Side-chain substitutions in an antibody Fv designed against a bacterial nucleotidyltransferase domain

The starting design is an antibody Fv, a pair of heavy and light variable domains, modelled against a bacterial polymerase beta nucleotidyltransferase domain-containing protein.

Target sequence: MQRLLTENIDRIRALCISYNVKSLFAFGSVCTDRFNEESDVDLLISFNPMEYGEYADTYFELAEKFENLLHRPVDLVTDKSLSNPYFIESINQTKTLIYGA

Starting design: VH: QVQLVQSGAEVKKPGSSVKVSCKASGGKLRKYLIHWVRQAPGQGLEWMGIIIPILGSRYYNQRFKGRVTITADESTSTAYMELSSLRSEDTAVYYCAREPLRADLVGAKTVWGQGTLVTVSS VL: DIVMTQTPLSLSVTPGQPASISCRSSQSLVDDNGITLLHWYLQKPGQSPQLLIYEASNLASGVPDRFSGSGSGTDFTLKISRVEAEDVGVYYCMQILKEPLTFGQGTKLEIK

This is the structural model for those sequences.
């Protein structure tokens, strides 16, 4: 896990608790030695059940909070937005758990 | 909008290889999946494989028996497909197609290249 | 491999009349999340394929609402409520549930 994530892990987990997150994973370059100053942070997120309108506000607020915390672009991908079978297979083999289970 | 521009037509001899390029003009590959699909003259579409640049993953249709290699260069926003041990039945138009990672963007951001004719003849 | 079978393979339609194209898969295309992983493409003469409908029933951006997609499990239908001259080409269904991804044989639509 990249130092960017481990140095901020307590604040990341506190945000997950506050925003009703079920699980959070890192994927992409942040899980590899290819990660650099120009890299986005790619996160795969699942939320606990909530009202539809509450979900949209929660998603956008949390994405902004992560970007402010990490000082770089964050691509926050929901598990429900994935449908390509090759992407699902590959991300499940390469993702790193940050929060939840 | 973003266009996928492929390399020009090629004429090849049996047993040789061809490498087709696919450049995303005005965009990037990082948040997309890149498919390769071919179409023999007067025939339907055949899926060849996919690369997922953000994960570095590659998947191939086993019908090609390891003759296909798909790569991507994010610095130039270019994907490549190489087909080796060419046969006359490999004569086809080869397409690249860009699919977004997010399923809800598929309808808005899926784009195909113009196609590259590869002719294999002795 | 999932086999995709289209009917008819060729279709000739008077402008303004409806058209219907069937696609049948050898197994269900519904994934674990209840999403139907079937796309429809149109390849106009001399052009590359373009996405018309994704996940069985959702229109791609810029596709007129005279196009619609429907279906369940293994049986899918593309409908054009009023065929226009620009609709000429070959229509393909494609499954994206399991590797290798596979297309139907295509349905050629012509104006008579």

All structures here are predictions, and every verdict on binding is computed from their interfaces rather than measured. Numbering runs sequentially along each chain, without an antibody scheme. Antibody residues are marked heavy or light, and the rest belong to the target.

The Fv sits against a helical stretch of the target that presents Tyr86 and Phe87. Tyr86 is surrounded by heavy Trp47, heavy Ile50, heavy Ile52 and heavy Tyr59, together with light Glu99 and light Leu101. The CDR-H2 loop extends across Phe87 toward Phe27 and Ile91, and heavy Ser57 hydrogen bonds to Ser90. CDR-H3 meets Ser81, Asn84 and Phe87, while CDR-H1 reaches an acidic patch at Asp40 and Asp42. Each variant is made from and compared with the reference, the best design so far, which at first is the starting design.

1. The first variant changes heavy leucine 33 to glycine, removing a CDR-H1 side chain that rests against target Asn84. Predicted binding is greatly reduced. The variant has no reliable pose on the target, so its contacts cannot be read. Glycine probably leaves a gap beside Asn84 and makes the loop backbone more flexible.

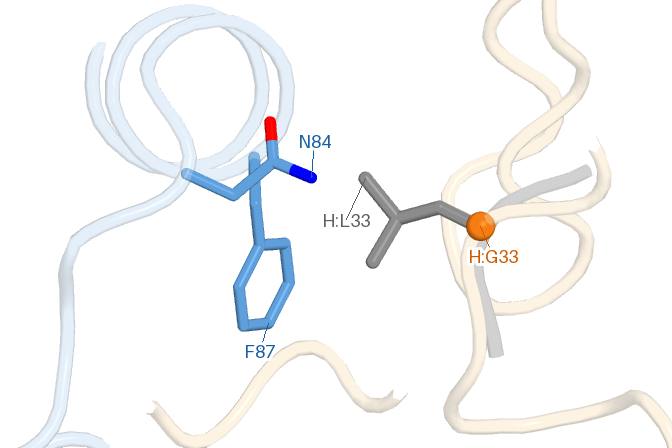
Heavy leucine 33 to glycine, with the old side chain in gray, the new residue in orange and target Asn84 and Phe87 in blue. The close-ups each come from a single predicted structure, whose polar contacts are dashed; the description keeps to bonds found in a majority of the models.

2. In CDR-H2, heavy isoleucine 52 to leucine alters a residue that touches both target Tyr86 and Phe87. This variant is predicted to bind far worse, and its placement on the target is uncertain. The two side chains are equal in size and similarly hydrophobic, but isoleucine branches closer to the backbone. That suggests the fit against these rings depends on exact shape.

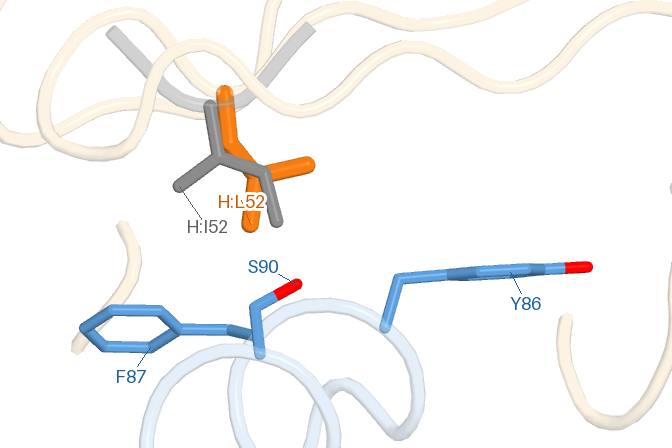
Heavy isoleucine 52 to leucine, beside target Tyr86, Phe87 and Ser90.

3. Heavy glycine 56 to aspartate adds a charge at a CDR-H2 position with no consistent target contact. Predicted binding is essentially unchanged, and the reference stays. The aspartate only grazes target Arg34. Opposite charges can attract, but such a marginal contact probably offers little over leaving both groups in water.

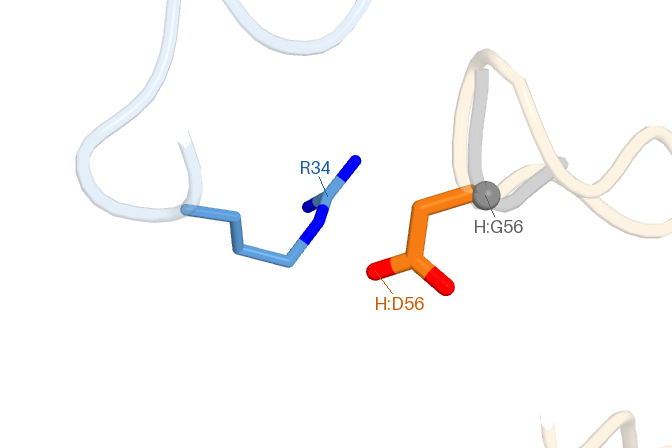
Heavy glycine 56 to aspartate, shown with target Arg34.

4. Heavy leucine 33 to threonine puts a small, polar, branched side chain where leucine lies against target Asn84. The substitution is predicted to be strongly deleterious, and no dependable arrangement of the complex emerges. Taken with the glycine variant, this suggests that the position needs leucine's reach or nonpolar bulk, which neither replacement supplies.

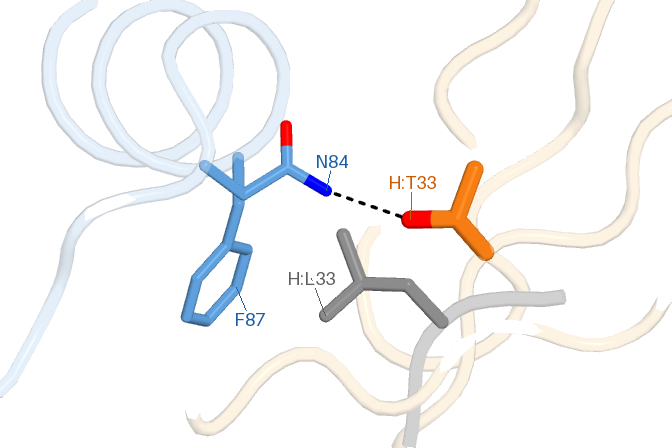
Heavy leucine 33 to threonine, near target Asn84 and Phe87.

5. Heavy tyrosine 59 to isoleucine replaces a CDR-H2 ring that lies along target Tyr86, Glu89 and Ser90. Predicted binding is sharply reduced. The modelled complex is too uncertain to show new contacts, but a short, branched side chain is unlikely to cover the same length of helix as a flat tyrosine ring.

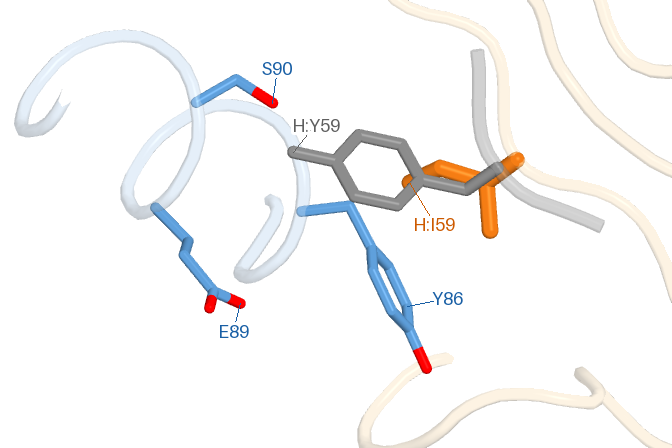
Heavy tyrosine 59 to isoleucine, with target Tyr86, Glu89 and Ser90.

6. Heavy tyrosine 59 to tryptophan places a larger aromatic group at the same contact with target Tyr86, Glu89 and Ser90. The variant is predicted to bind much worse and lacks a trustworthy pose. Aromatic character alone is apparently not enough. Both replacements at this position point to a need for tyrosine's particular dimensions, or perhaps its hydroxyl group.

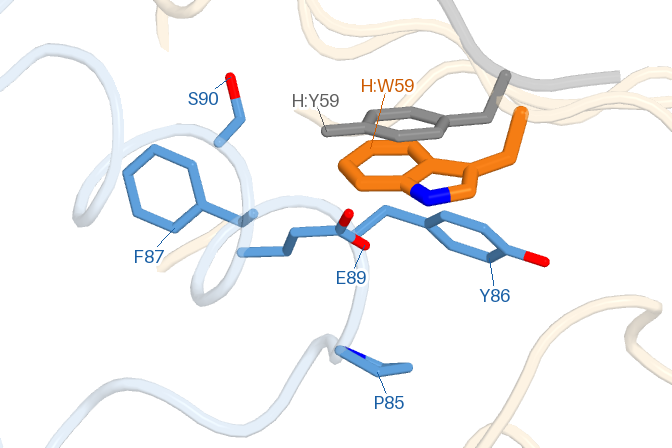
Heavy tyrosine 59 to tryptophan, laid onto the reference pose, with target Pro85, Tyr86, Phe87, Glu89 and Ser90.

7. In CDR-H3, heavy alanine 103 to glutamate changes a residue whose backbone hydrogen bonds to the backbone of target Ser81. Predicted binding is reduced by a wide margin, and the Fv cannot be placed with confidence. Glutamate could in principle make the same backbone bond, so its side chain is the likely cause. Negative charge may be unwelcome on a loop approaching a target face that carries several aspartates.

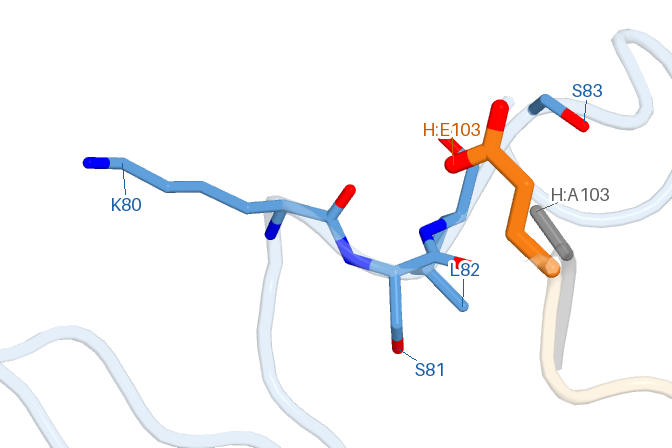
Heavy alanine 103 to glutamate, laid onto the reference pose, with target Lys80, Ser81, Leu82 and Ser83.

8. Heavy leucine 55 to isoleucine moves the branch point of a CDR-H2 side chain nestled among target Phe27, Phe87, Ser90 and Ile91. The substitution is predicted to be neutral and is not carried forward. Isoleucine keeps the same partners, and heavy Leu33 gains a contact with Phe87. In this setting, the patch seems to accept either isomer.

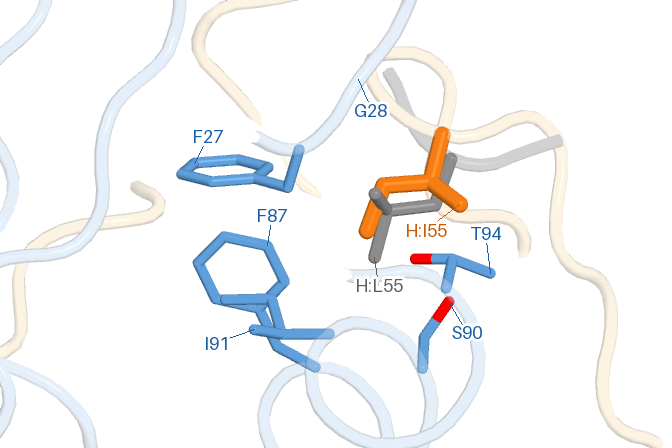
Heavy leucine 55 to isoleucine, among target Phe27, Phe87, Ser90 and Ile91.

9. Heavy glutamate 99 to tyrosine replaces a CDR-H3 residue that leans on target Asn84 and hydrogen bonds to it. This variant is predicted to bind far worse. With no credible pose to inspect, one plausible explanation is crowding, since a rigid ring at the base of the loop may not fit where the slimmer glutamate does.

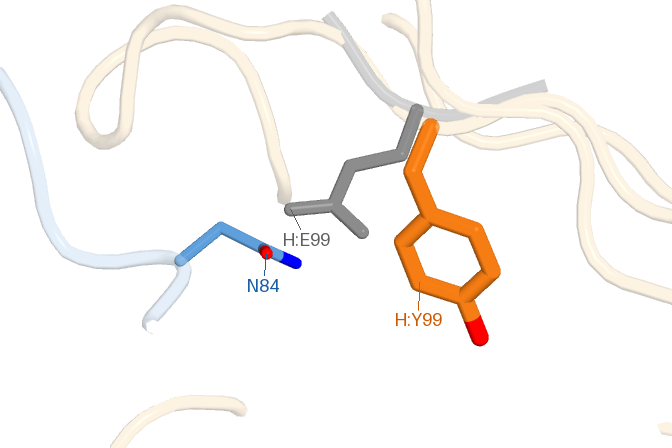
Heavy glutamate 99 to tyrosine, beside target Asn84.

10. Heavy isoleucine 54 to serine shrinks a CDR-H2 side chain that touches target Phe27 and Asp42. Predicted binding is about unchanged, so the starting design remains the reference. Serine just brushes Arg34. Heavy Leu55 loses contact with Ser90 and Ile91, and heavy Tyr59 with Ser90, while light Leu37 picks up Ser83. The lost contacts may be minor, or the new one may offset them.

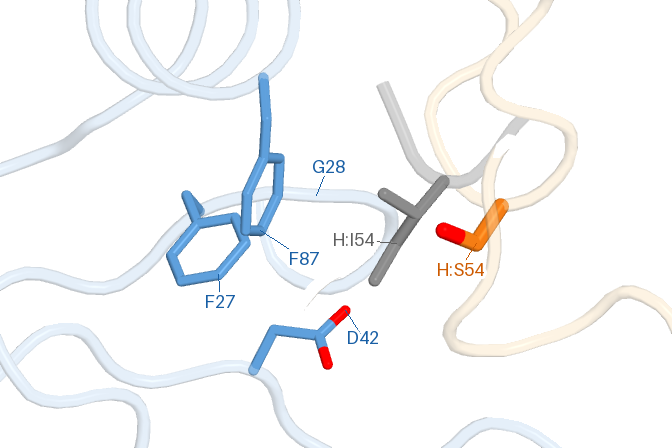
Heavy isoleucine 54 to serine, with target Phe27, Gly28, Asp42 and Phe87.

11. Heavy leucine 101 to phenylalanine enlarges a CDR-H3 side chain that sits against target Phe87. Predicted binding is greatly improved, and this variant becomes the reference. The ring keeps the Phe87 contact and also reaches Val77. Heavy Leu33 and heavy Ile54 now touch Phe87 too, with the latter leaving Asp42. Phenylalanine probably fills hydrophobic space that leucine leaves open, completing a nonpolar cluster around Phe87.

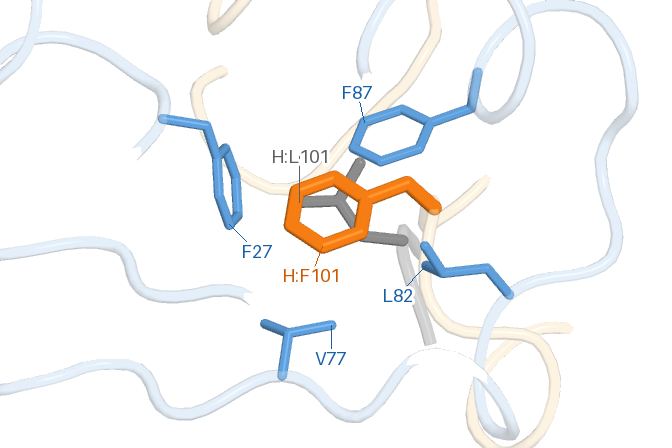
Heavy leucine 101 to phenylalanine, among target Phe27, Val77, Leu82 and Phe87.

12. Heavy leucine 55 to isoleucine comes up again, now alongside heavy Phe101, with the leucine still touching target Phe27, Phe87, Ser90 and Ile91. This time the substitution is predicted to be strongly deleterious. Isoleucine trades Phe27 for Thr94, and heavy Ile54 loses Phe87. In variant 8, isoleucine holds on to Phe27, so the fuller cluster may leave it less room to adjust. Tolerance in one background need not carry over to another.

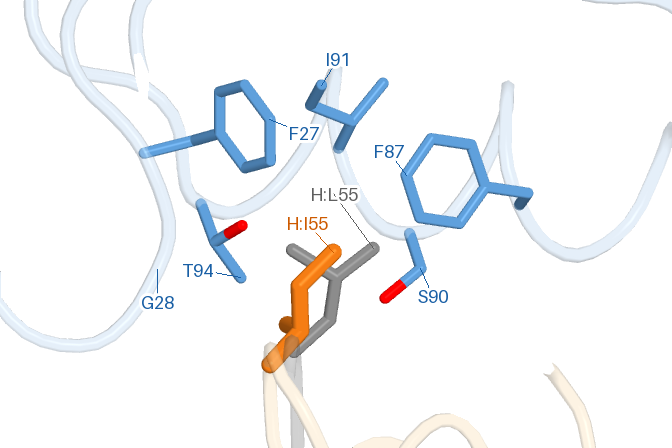
Heavy leucine 55 to isoleucine, with target Phe27, Phe87, Ser90, Ile91 and Thr94.

13. Heavy arginine 30 to leucine removes a CDR-H1 charge that forms salt bridges with target Asp40 and Asp42. The variant is predicted to bind better and takes over as the reference. Leucine itself makes no lasting contact, but heavy Lys31 now pairs with Asp42, heavy Arg102 pairs with Asp75, and heavy Tyr59 hydrogen bonds to the Ser90 backbone. Hydrogen bonds from heavy Glu99 to Asn84 and from light Glu55 to Ser83 disappear. The benefit looks indirect: removing the arginine may let other positive side chains engage the acidic patch more favorably.

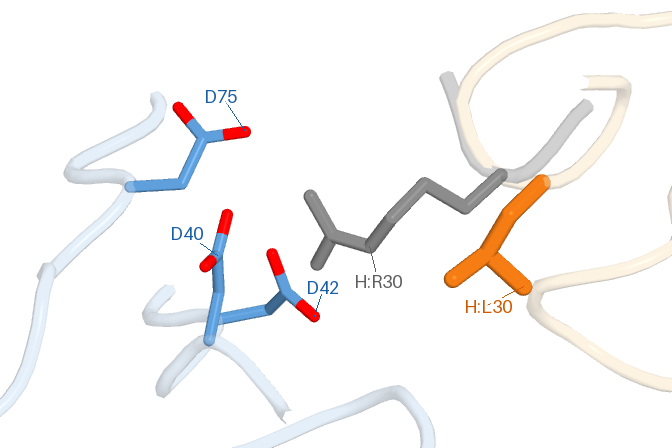
Heavy arginine 30 to leucine, shown with target Asp40, Asp42 and Asp75.

14. Heavy leucine 55 to tyrosine brings an aromatic ring to the position that contacts target Phe27, Phe87, Ser90 and Ile91. Predicted binding is greatly reduced. Tyrosine hydrogen bonds to the Gly28 backbone and touches Ser90 and Thr94, but gives up Phe27, Phe87 and Ile91. Heavy Ile54 also shifts from Phe87 to Gly28 and Ser29. New polar contacts apparently cannot repay the lost hydrophobic packing, and the loss of Phe27 echoes variant 12.

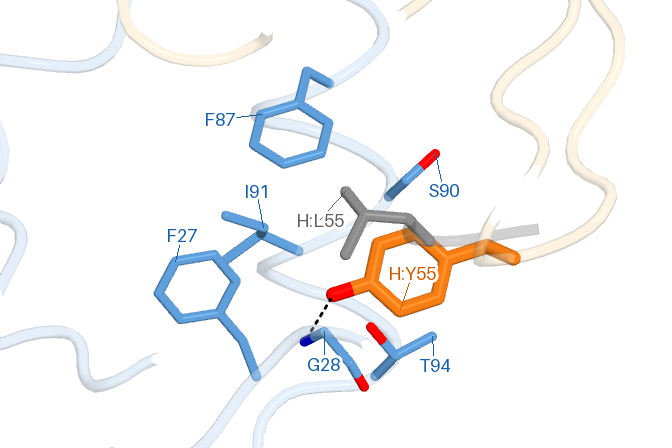
Heavy leucine 55 to tyrosine, with target Phe27, Gly28, Phe87, Ser90, Ile91 and Thr94.

15. Heavy alanine 103 to arginine adds a long, positive side chain where the CDR-H3 backbone bonds to target Ser81. The substitution is predicted to be beneficial and joins the reference. Arginine preserves the backbone bond and lies against Ser81 and Ser83, although heavy Tyr59 loses its bond to the Ser90 backbone. The extra packing probably explains the gain. Glutamate's opposite result hints that charge matters too, but it comes from an earlier background, and this arginine forms no salt bridge with the target.

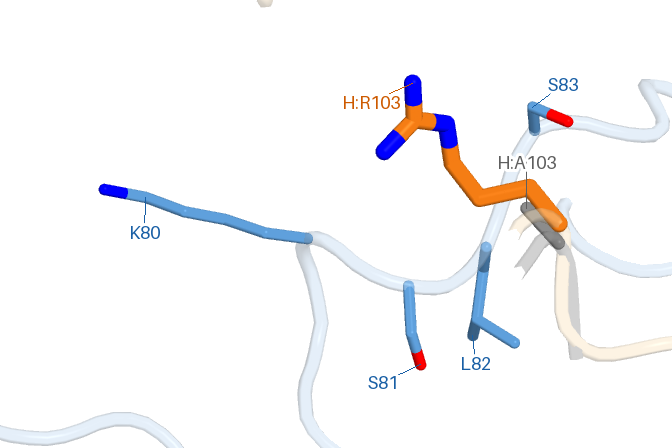
Heavy alanine 103 to arginine, beside target Lys80, Ser81, Leu82 and Ser83.

16. In CDR-L1, light asparagine 33 to leucine changes a residue that only skims target Lys80. Predicted binding is effectively unchanged, and the substitution is not kept. Leucine makes fuller contact with Lys80, but packing against a flexible, charged side chain at the edge of the interface is probably worth little.

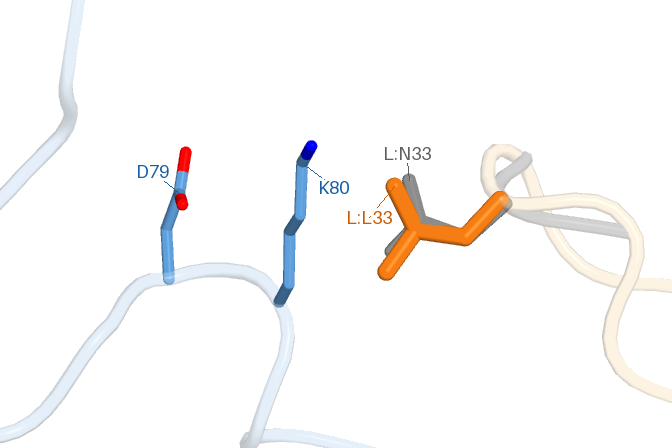
Light asparagine 33 to leucine, near target Asp79 and Lys80.

The best design overall is variant 15, which combines heavy leucine 101 to phenylalanine, heavy arginine 30 to leucine and heavy alanine 103 to arginine. It is predicted to bind far better than the starting design, and its interface is modelled with confidence.

Final design: VH: QVQLVQSGAEVKKPGSSVKVSCKASGGKLLKYLIHWVRQAPGQGLEWMGIIIPILGSRYYNQRFKGRVTITADESTSTAYMELSSLRSEDTAVYYCAREPFRRDLVGAKTVWGQGTLVTVSS VL: DIVMTQTPLSLSVTPGQPASISCRSSQSLVDDNGITLLHWYLQKPGQSPQLLIYEASNLASGVPDRFSGSGSGTDFTLKISRVEAEDVGVYYCMQILKEPLTFGQGTKLEIK

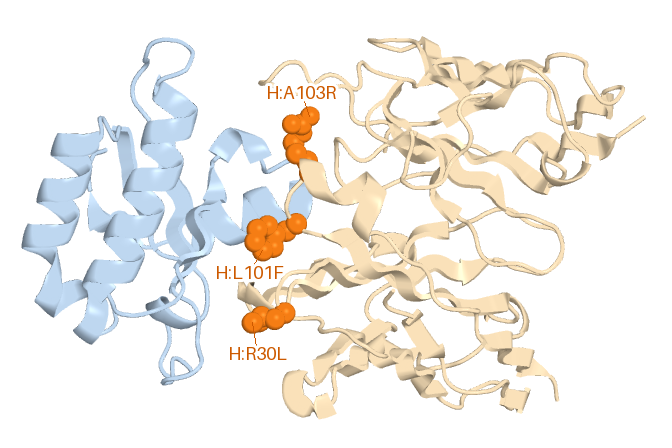
The whole final complex, with the target in pale blue, the Fv in pale orange and the side chains that differ from the start as orange spheres.

Against this target, the predictions favor a closely fitted, largely hydrophobic surface around Tyr86 and Phe87. Heavy Trp47, heavy Ile50 and light Leu101 line the Tyr86 site, although no variant tests them. Among the tested positions, the preferences are isoleucine at heavy 52, tyrosine at heavy 59 and leucine at heavy 33. Phenylalanine is favored at heavy 101, where it spans target Val77, Leu82 and Phe87 in the final design. With that ring present, heavy 55 does best as a leucine that stays in touch with Phe27.

Around this core, the predictions favor well-placed positive side chains. In the final design, heavy Lys31 pairs with target Asp40, Asp42 and Asp75, and heavy Arg102 with Asp75, while heavy 30 does better as leucine than as another arginine. At heavy 103, arginine keeps the backbone bond to Ser81 and adds packing.

The changes to avoid are shrinking heavy 33, reshaping heavy 52 or heavy 59, putting tyrosine at heavy 55 or heavy 99, and putting glutamate at heavy 103. Heavy 54, heavy 56 and light 33 each accept the one substitution tried with no predicted gain, though heavy 54 is tested only before it joins the Phe87 cluster. Within that cluster, even an exchange between leucine and isoleucine can sharply reduce predicted binding.